Side-chain swaps in a nanobody against a DUF6894 domain-containing protein

Target, a DUF6894 domain-containing protein: MLRYFFDIRDGTGLYPDEEGLEFPDQRSAEMEAARTLGELARDFAALDDRHDVAIEVRTEDGAVFKAAFIFETRHPRQ

Starting nanobody, numbered sequentially rather than by an antibody scheme: DVQLVESGGGLVQPGGSLRLSCAASESILRIPSVAWYRQGPGEQRELVAVIVLEGLTRYADSVKGRFTISRDNAKNMVYLLMSNLRPEDTAVYYCNRGSREPWGQGTQVTVSS

Backbone model:
């Protein structure tokens, strides 16, 4: 078991995860990050903010991986 | 997983205020994101506000400037402070993480003159 920290980044800055969660391996942490990212992206899209969101995952030994949702919309001008 | 239980609903007059509470069965620190939803009569459940970690908050346009979401990690609570309430805010209010089943029973808010 290793403790992974899931920091959240959006257009306003980085919000650190001070608690973290323990996982038996990195694959399990990747699955949780993907689930969390999908939930955040859905919630932000429902609120019509259209901000990009990322999860930056680290352990006490440093950065491990990042995942991001990029929401870009082009509105017809005509 | 951590269970979330809603409370604090009631009958209030238009223009009034009410604070809803969302109690976690375990440490709320294990839940990076908590949101309030509401469902009016005959309507689908809609997202009202979300709080992510200690400081990232977002609100539906219909409640911006009137509602405030906050969390108290020491008490394992998330709150929704509702001000300047309107009849259209009448709904059952739910707190949840990521729209995960099962949903709680919710807490009824009724805004009526």
């Amino acid at each position: 078991m290793l403790r992974y920290f899931f920091d959240i980044r959006d257009g306003t800055g980085l919000y650190p995860d001070e608690e973290g969660l323990e996982f038996p391996d990195q694959r399990s942490a990747e699955m949780e990050a993907a689930r969390t990212l999908g939930e955040l992206a859905r919630d932000f899209a429902a609120l019509d903010d259209r901000h990009d969101v990322a999860i930056e995952v680290r352990t006490e030994d440093g950065a491990v991986f990042k995942a991001a949702f990029i929401f870009e919309t082009r509105h017809p001008r005509q | 997983d951590v269970q979330l239980v809603e409370s604090g609903g009631g009958l209030v007059q238009p223009g009034g205020s009410l604070r809803l509470s969302c109690a976690a069965s375990e440490s709320i620190l294990r839940i990076p994101s908590v949101a309030w939803y509401r469902q009016g009569p005959g309507e689908q459940r809609e997202l009202v506000a979300v709080i992510v970690l200690e400081g990232l908050t977002r609100y539906a346009d219909s409640v911006k400037g009137r509602f405030t979401i906050s969390r108290d990690n020491a008490k394992n609570m998330v709150y929704l402070l509702m001000s300047n309430l309107r009849p259209e805010d009448t709904a059952v209010y739910y707190c949840n993480r990521g729209s995960r089943e099962p949903w709680g029973q919710g807490t009824q808010v009724t805004v009526s003159s």

All structures and changes in binding described here are computed predictions, not measurements.

Design 1. Binder Arg58, in CDR2, forms a salt bridge with target Asp10 and rests against target Phe44. Does Arg58His favour or disfavour binding? Prediction: It disfavours binding, so the starting sequence remains the baseline. No reliable bound arrangement emerges. Histidine is shorter and mostly uncharged, so it probably cannot maintain the salt bridge.

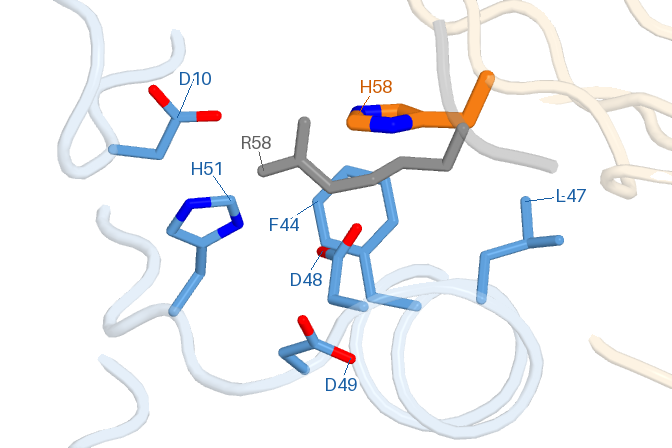
Arg58His, with the old side chain in gray, the new one in orange and target residues, including Asp10, Phe44 and Asp49, in blue. The close-ups each come from a single predicted structure, whose polar contacts are dashed; the discussion ignores those that don't recur across predictions.

Design 2. Arg58Lys replaces the same arginine beside target Asp10 and Phe44. In which direction does affinity shift? Prediction: Upward; affinity likely rises, and this design becomes the baseline. The lysine keeps both contacts, and it also lies against target Asp49 and forms a salt bridge with it. Its slimmer charged tip may fit better between the two aspartates.

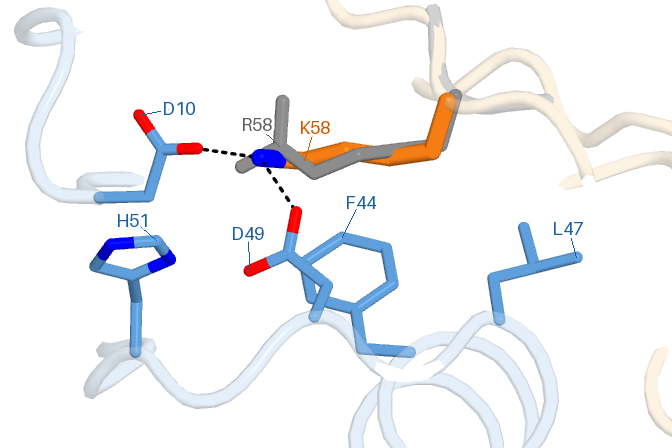
Arg58Lys beside target Asp10, Phe44 and Asp49.

Design 3. Binder Tyr59, in CDR2, only grazes target Leu47. Is the Tyr59Phe variant a stronger binder than the baseline? Prediction: No, about equivalent, and tyrosine stays. Phenylalanine makes the same marginal contact, which suggests that the hydroxyl group contributes little to the interface.

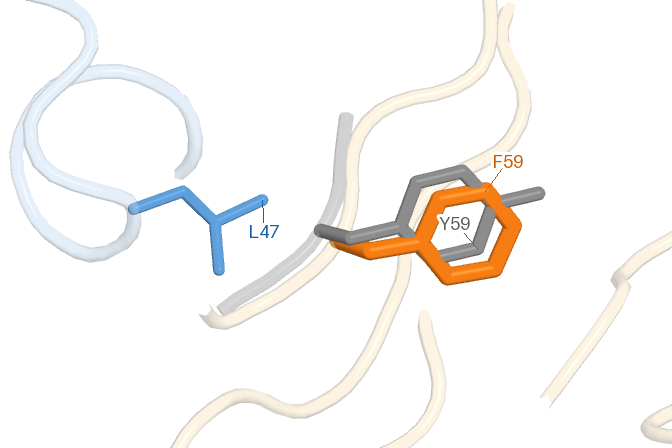
Tyr59Phe near target Leu47.

Design 4. Binder Gly98, in CDR3, makes a backbone hydrogen bond to target Arg42. Would you expect Gly98Leu to destabilise the complex? Prediction: Yes, the complex is likely destabilised, and glycine is kept. Leucine preserves the hydrogen bond and adds contacts with target Glu39 and Leu40, but binder Leu47 loses touch with target Ala46. The extra bulk may disturb how the nanobody sits on this helix, costing more than the new contacts return.

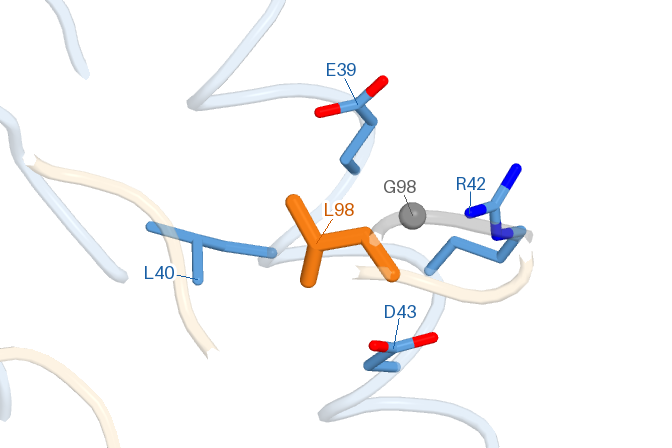
Gly98Leu with target Glu39, Leu40, Arg42 and Asp43.

Design 5. Binder Leu56, in CDR2, nestles against target Asp10, Tyr15 and Phe44. Does the Leu56Met variant outperform the baseline at binding? Prediction: No, they perform alike, and leucine stays. Methionine holds the same contacts and also reaches target Ile8. Either of these similarly sized hydrophobic side chains seems to suit the aromatic surroundings.

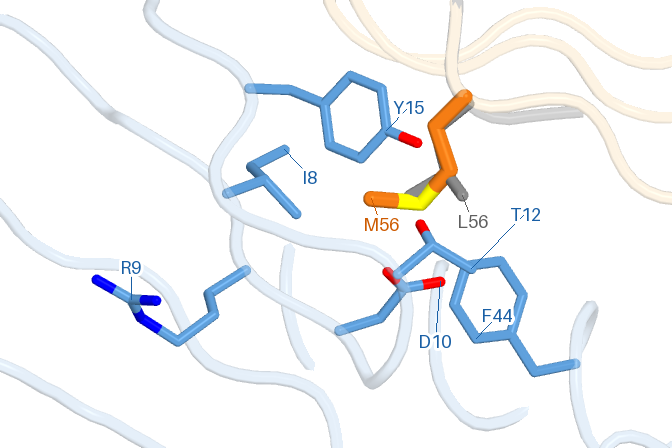
Leu56Met among target Ile8, Asp10, Tyr15 and Phe44.

Design 6. Leu56Lys puts a positive charge where the leucine meets target Asp10, Tyr15 and Phe44. Does this swap favour or disfavour binding? Prediction: It strongly disfavours binding and is dropped. Lysine forms a salt bridge with target Asp10 but gives up both aromatic contacts. Binder Val52 parts from target Ile8 and Leu40, although CDR1 gains contacts, including a salt bridge from binder Arg30 to target Asp17. The new charge pairs apparently cannot repay the loss of hydrophobic packing.

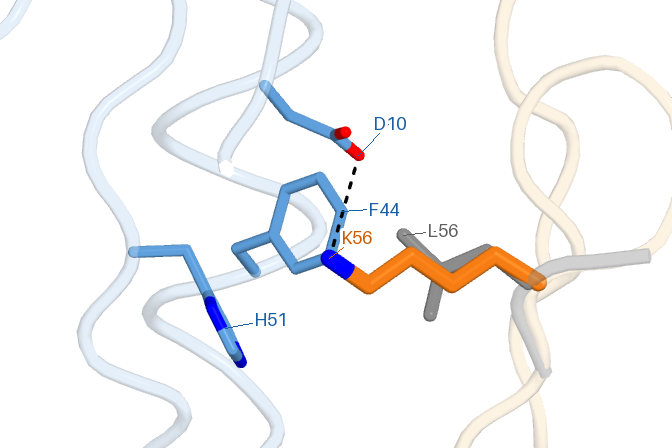
Leu56Lys with target Asp10, Phe44 and His51, the old binder superimposed on the new pose.

Design 7. Leu56Ala trims the side chain touching target Asp10, Tyr15 and Phe44 to a methyl group. Which way does affinity move? Prediction: Downward; affinity likely drops sharply, and the baseline stands. The complex is too uncertain for contacts to be assigned. Alanine is probably too small to cover this patch, so size seems to matter here as well as nonpolar character.

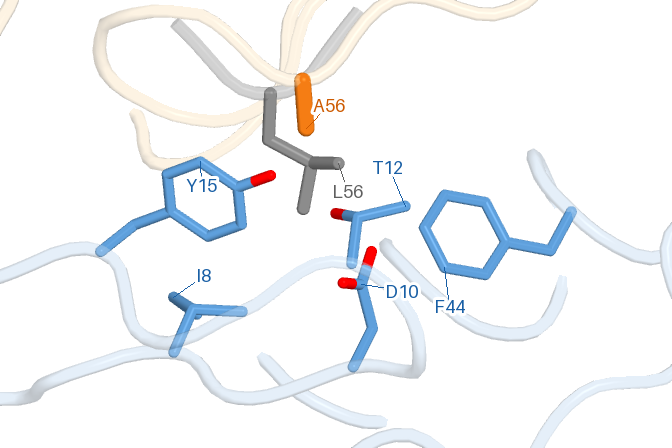
Leu56Ala with target Ile8, Asp10, Tyr15 and Phe44.

Design 8. Binder Lys58 pairs with target Asp10 and Asp49 and leans on target Phe44. Is the Lys58Ala variant a stronger binder than the baseline? Prediction: No, far weaker, so lysine is retained. Alanine still touches target Phe44, but both salt bridges vanish. Binder Leu47 also loses target Ala46, and binder Val52 loses target Phe44. A long, positive side chain likely anchors CDR2 at this acidic site and steadies the packing around it.

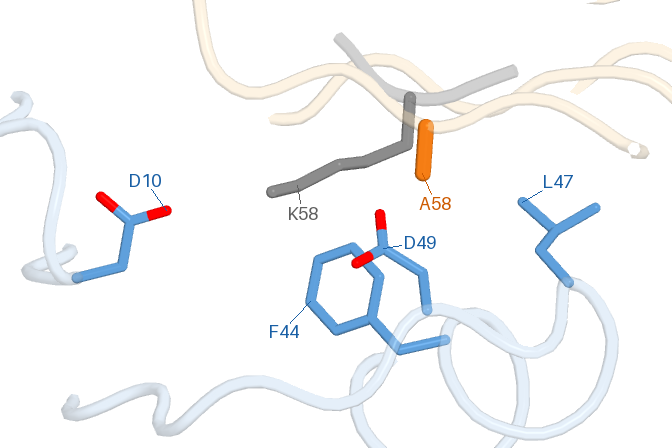
Lys58Ala beside target Asp10, Phe44 and Asp49.

Design 9. Binder Pro32, in CDR1, makes only faint contact with target Thr36. Would you expect Pro32Ile to destabilise the complex? Prediction: No, the complex is likely stabilised, and the swap joins Lys58 in the baseline. Isoleucine settles against target Phe6, Ile8 and Thr36, while binder Arg100 gains a salt bridge to target Glu32. The branched side chain plausibly fills a largely hydrophobic space between the target's strand and helix that proline leaves open.

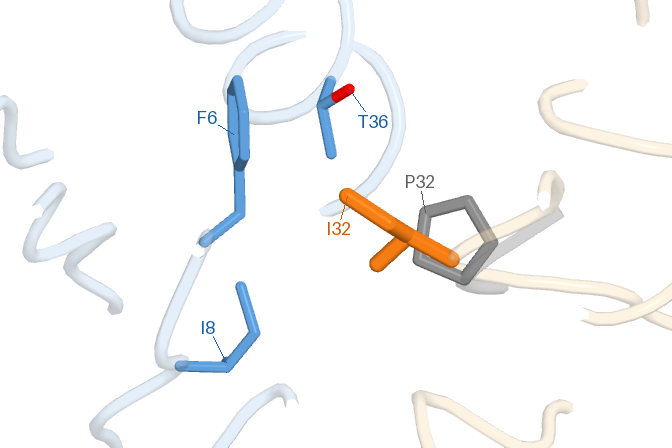
Pro32Ile with target Phe6, Ile8 and Thr36.

Design 10. Binder Leu29 touches target Glu19, binder Leu53 lies against target Ile8, Tyr15 and Asp17, and binder Glu54 has no lasting partner. Binder Arg100 pairs with target Glu32 and Glu39 while touching the like-charged target Arg35. Does a design combining Leu29Ile, Leu53Gly, Glu54Pro and Arg100Gly outperform the baseline? Prediction: No, it underperforms, and none of the swaps is kept. The nanobody shifts: its Ile29 has no consistent contact, and its Gly53 and Gly100 hardly reach the target. Binder Pro54 meets target Tyr15, Pro16 and Asp17, but the backbone hydrogen bond to target Arg42 is lost. Removing the binder's Leu53 packing and Arg100 salt bridges could explain the decline, though no single swap can be blamed.

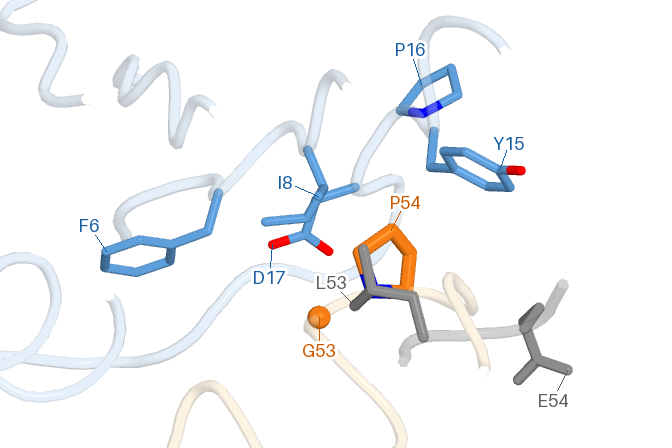
Leu53Gly and Glu54Pro with target Ile8, Tyr15, Pro16 and Asp17.

Design 11. Binder Val50, in CDR2, lightly brushes target Asp43, Phe44 and Leu47. Does Val50Arg favour or disfavour binding? Prediction: It strongly disfavours binding, and valine stays. Arginine forms salt bridges with target Glu39 and Asp43, but the nanobody changes position. Binder Val52 leaves target Phe44, and binder Leu53 leaves target Ile8 and Tyr15. Making room for a long, charged side chain appears to pull CDR2 off its hydrophobic footing.

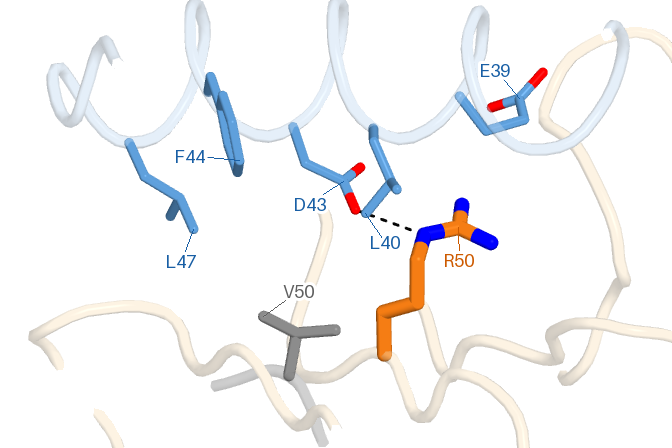
Val50Arg with target Glu39, Asp43, Phe44 and Leu47.

Design 12. Binder Leu29 and Arg30 rest on target Glu19 and Leu21, respectively. Binder Gly55 just reaches target Tyr15, and binder Ser99 skims target Arg42 and Asp43. In which direction do Leu29Ala, Arg30Ser, Gly55Asp and Ser99Gly together shift affinity? Prediction: Upward; affinity likely rises, and all four enter the baseline. Binder Ala29 still touches target Glu19, while binder Ser30 and Gly99 make only glancing contacts. Binder Asp55 now sits against target Tyr15, and binder Arg100 adds packing to its salt bridge with target Glu39. These contacts may help, as may the smaller loop side chains, but the credit belongs to the group.

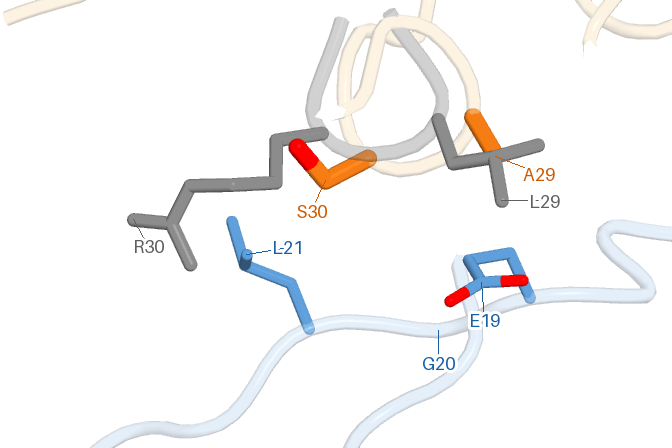
Leu29Ala and Arg30Ser near target Glu19, Gly20 and Leu21.

Design 13. Binder Arg97, in CDR3, forms a salt bridge with target Glu32. Is the Arg97Glu variant a stronger binder than the baseline? Prediction: No, about equivalent, and arginine remains. Glutamate finds no persistent partner on the target. The lost salt bridge seems dispensable, perhaps because binder Arg100 also pairs with target Glu32.

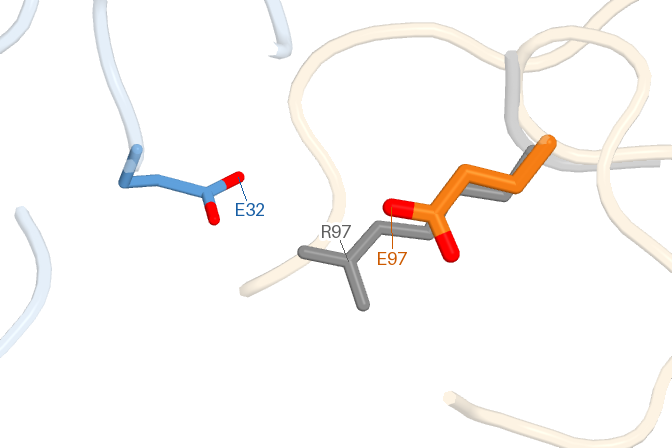
Arg97Glu near target Glu32.

Design 14. Binder Leu56 lies against target Asp10 and Tyr15. Binder Ser30 grazes target Glu19, Gly20 and Leu21, while binder Tyr59 and Gly99 brush target Leu47 and Arg42, respectively. Would you expect Ser30Asn, Leu56Thr, Tyr59Phe and Gly99Asn together to destabilise the complex? Prediction: Yes, it is likely much less stable, and the baseline is unchanged. Binder Asn30 meets target Leu21, binder Thr56 keeps only target Tyr15, and the other two swapped residues stay peripheral. Binder Ala29, Asp55 and Arg100 lose their respective links to target Glu19, Tyr15 and Glu32. The smaller, more polar threonine is a plausible cause, given the earlier swaps at that position, but its effect is not isolated.

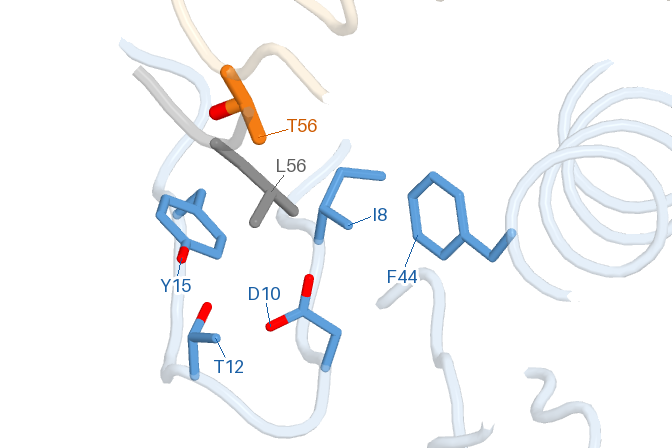
Leu56Thr with target Ile8, Asp10, Tyr15 and Phe44.

Design 15. Binder Leu53, in CDR2, contacts target Ile8, Tyr15 and Asp17. Does the Leu53Pro variant outperform the baseline at binding? Prediction: No, it underperforms by a wide margin, and leucine is kept. Proline touches only target Asp17. Binder Val52 loses target Phe44 and binder Asp55 loses target Tyr15, although some contacts form elsewhere. Proline probably lacks the reach to cover the hydrophobic patch, and its rigid backbone may distort the loop.

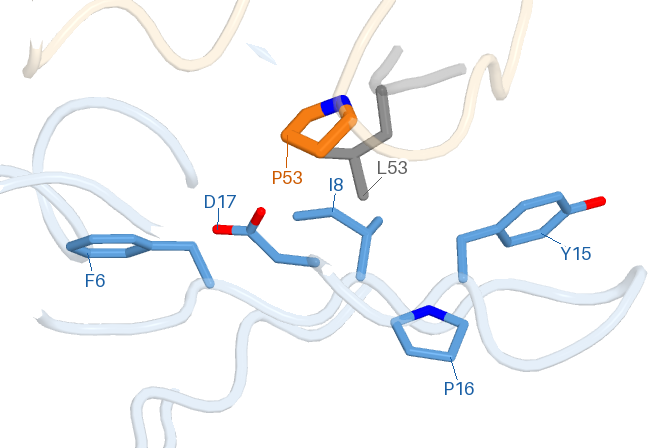
Leu53Pro with target Ile8, Tyr15 and Asp17.

Design 16. Binder Lys58 forms salt bridges with target Asp10 and Asp49 and fits against target Phe44 and Asp49. Does Lys58Arg favour or disfavour binding in the current baseline? Prediction: It disfavours binding, and lysine stays. Arginine makes both salt bridges and touches target Phe44, but the close packing with target Asp49 goes, and binder Leu56 loses target Asp10. Lysine's advantage therefore seems to lie in its fit rather than in extra charge pairing.

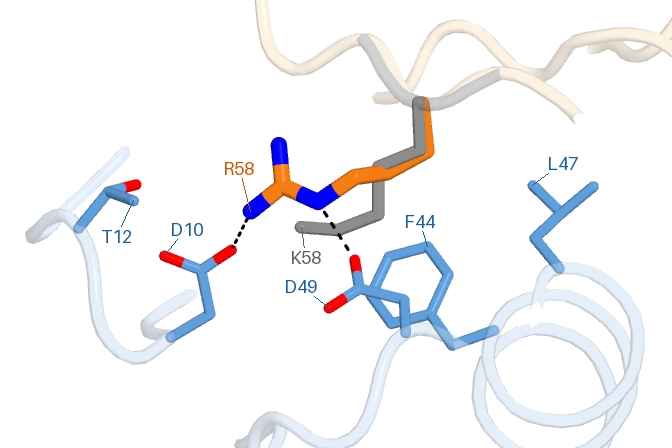
Lys58Arg beside target Asp10, Phe44 and Asp49.

The best design overall is design 12, which carries Leu29Ala, Arg30Ser, Pro32Ile, Gly55Asp, Arg58Lys and Ser99Gly. It is predicted to bind far better than the starting nanobody, and its interface is modelled with confidence.

Final sequence: DVQLVESGGGLVQPGGSLRLSCAASESIASIISVAWYRQGPGEQRELVAVIVLEDLTKYADSVKGRFTISRDNAKNMVYLLMSNLRPEDTAVYYCNRGGREPWGQGTQVTVSS

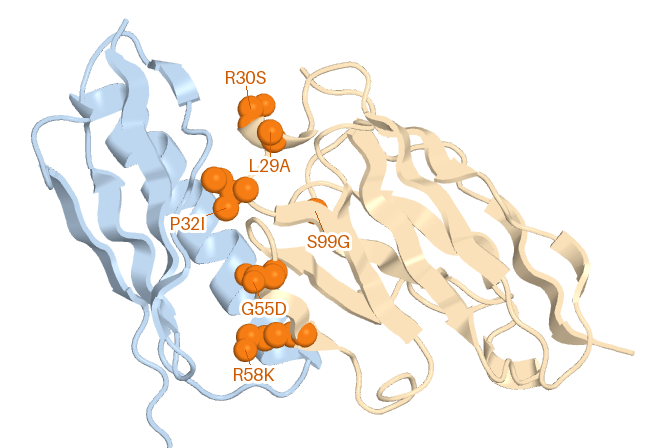
The whole final complex, with the target in pale blue, the binder in pale orange and side chains that differ from the start as orange spheres.

Against this target, the predictions favour a hydrophobic centre with charged contacts around it. Binder Ile32, Val50, Val52, Leu53 and Leu56 together cover target Phe6, Ile8, Tyr15, Leu40 and Phe44. On the binder, position 32 does better with isoleucine than proline, position 53 suits leucine, and position 56 needs a sizeable nonpolar side chain such as leucine or methionine. At position 58, between target Asp10 and Asp49, lysine is the best of the residues tried.

In the binder's CDR3, the predictions favour glycine over leucine at position 98, and the best design keeps Arg100 paired with target Glu32 and Glu39, although that arginine is never changed alone. Binder Ala29, Ser30, Asp55 and Gly99 are supported only as a set, while Tyr59Phe and Arg97Glu make little difference.

The predictions argue against shrinking the binder's side chains at 53, 56 or 58, adding bulk at 98, or placing a long, positive side chain at 50 or 56. A new salt bridge is not expected to help when it displaces the hydrophobic contacts of CDR2.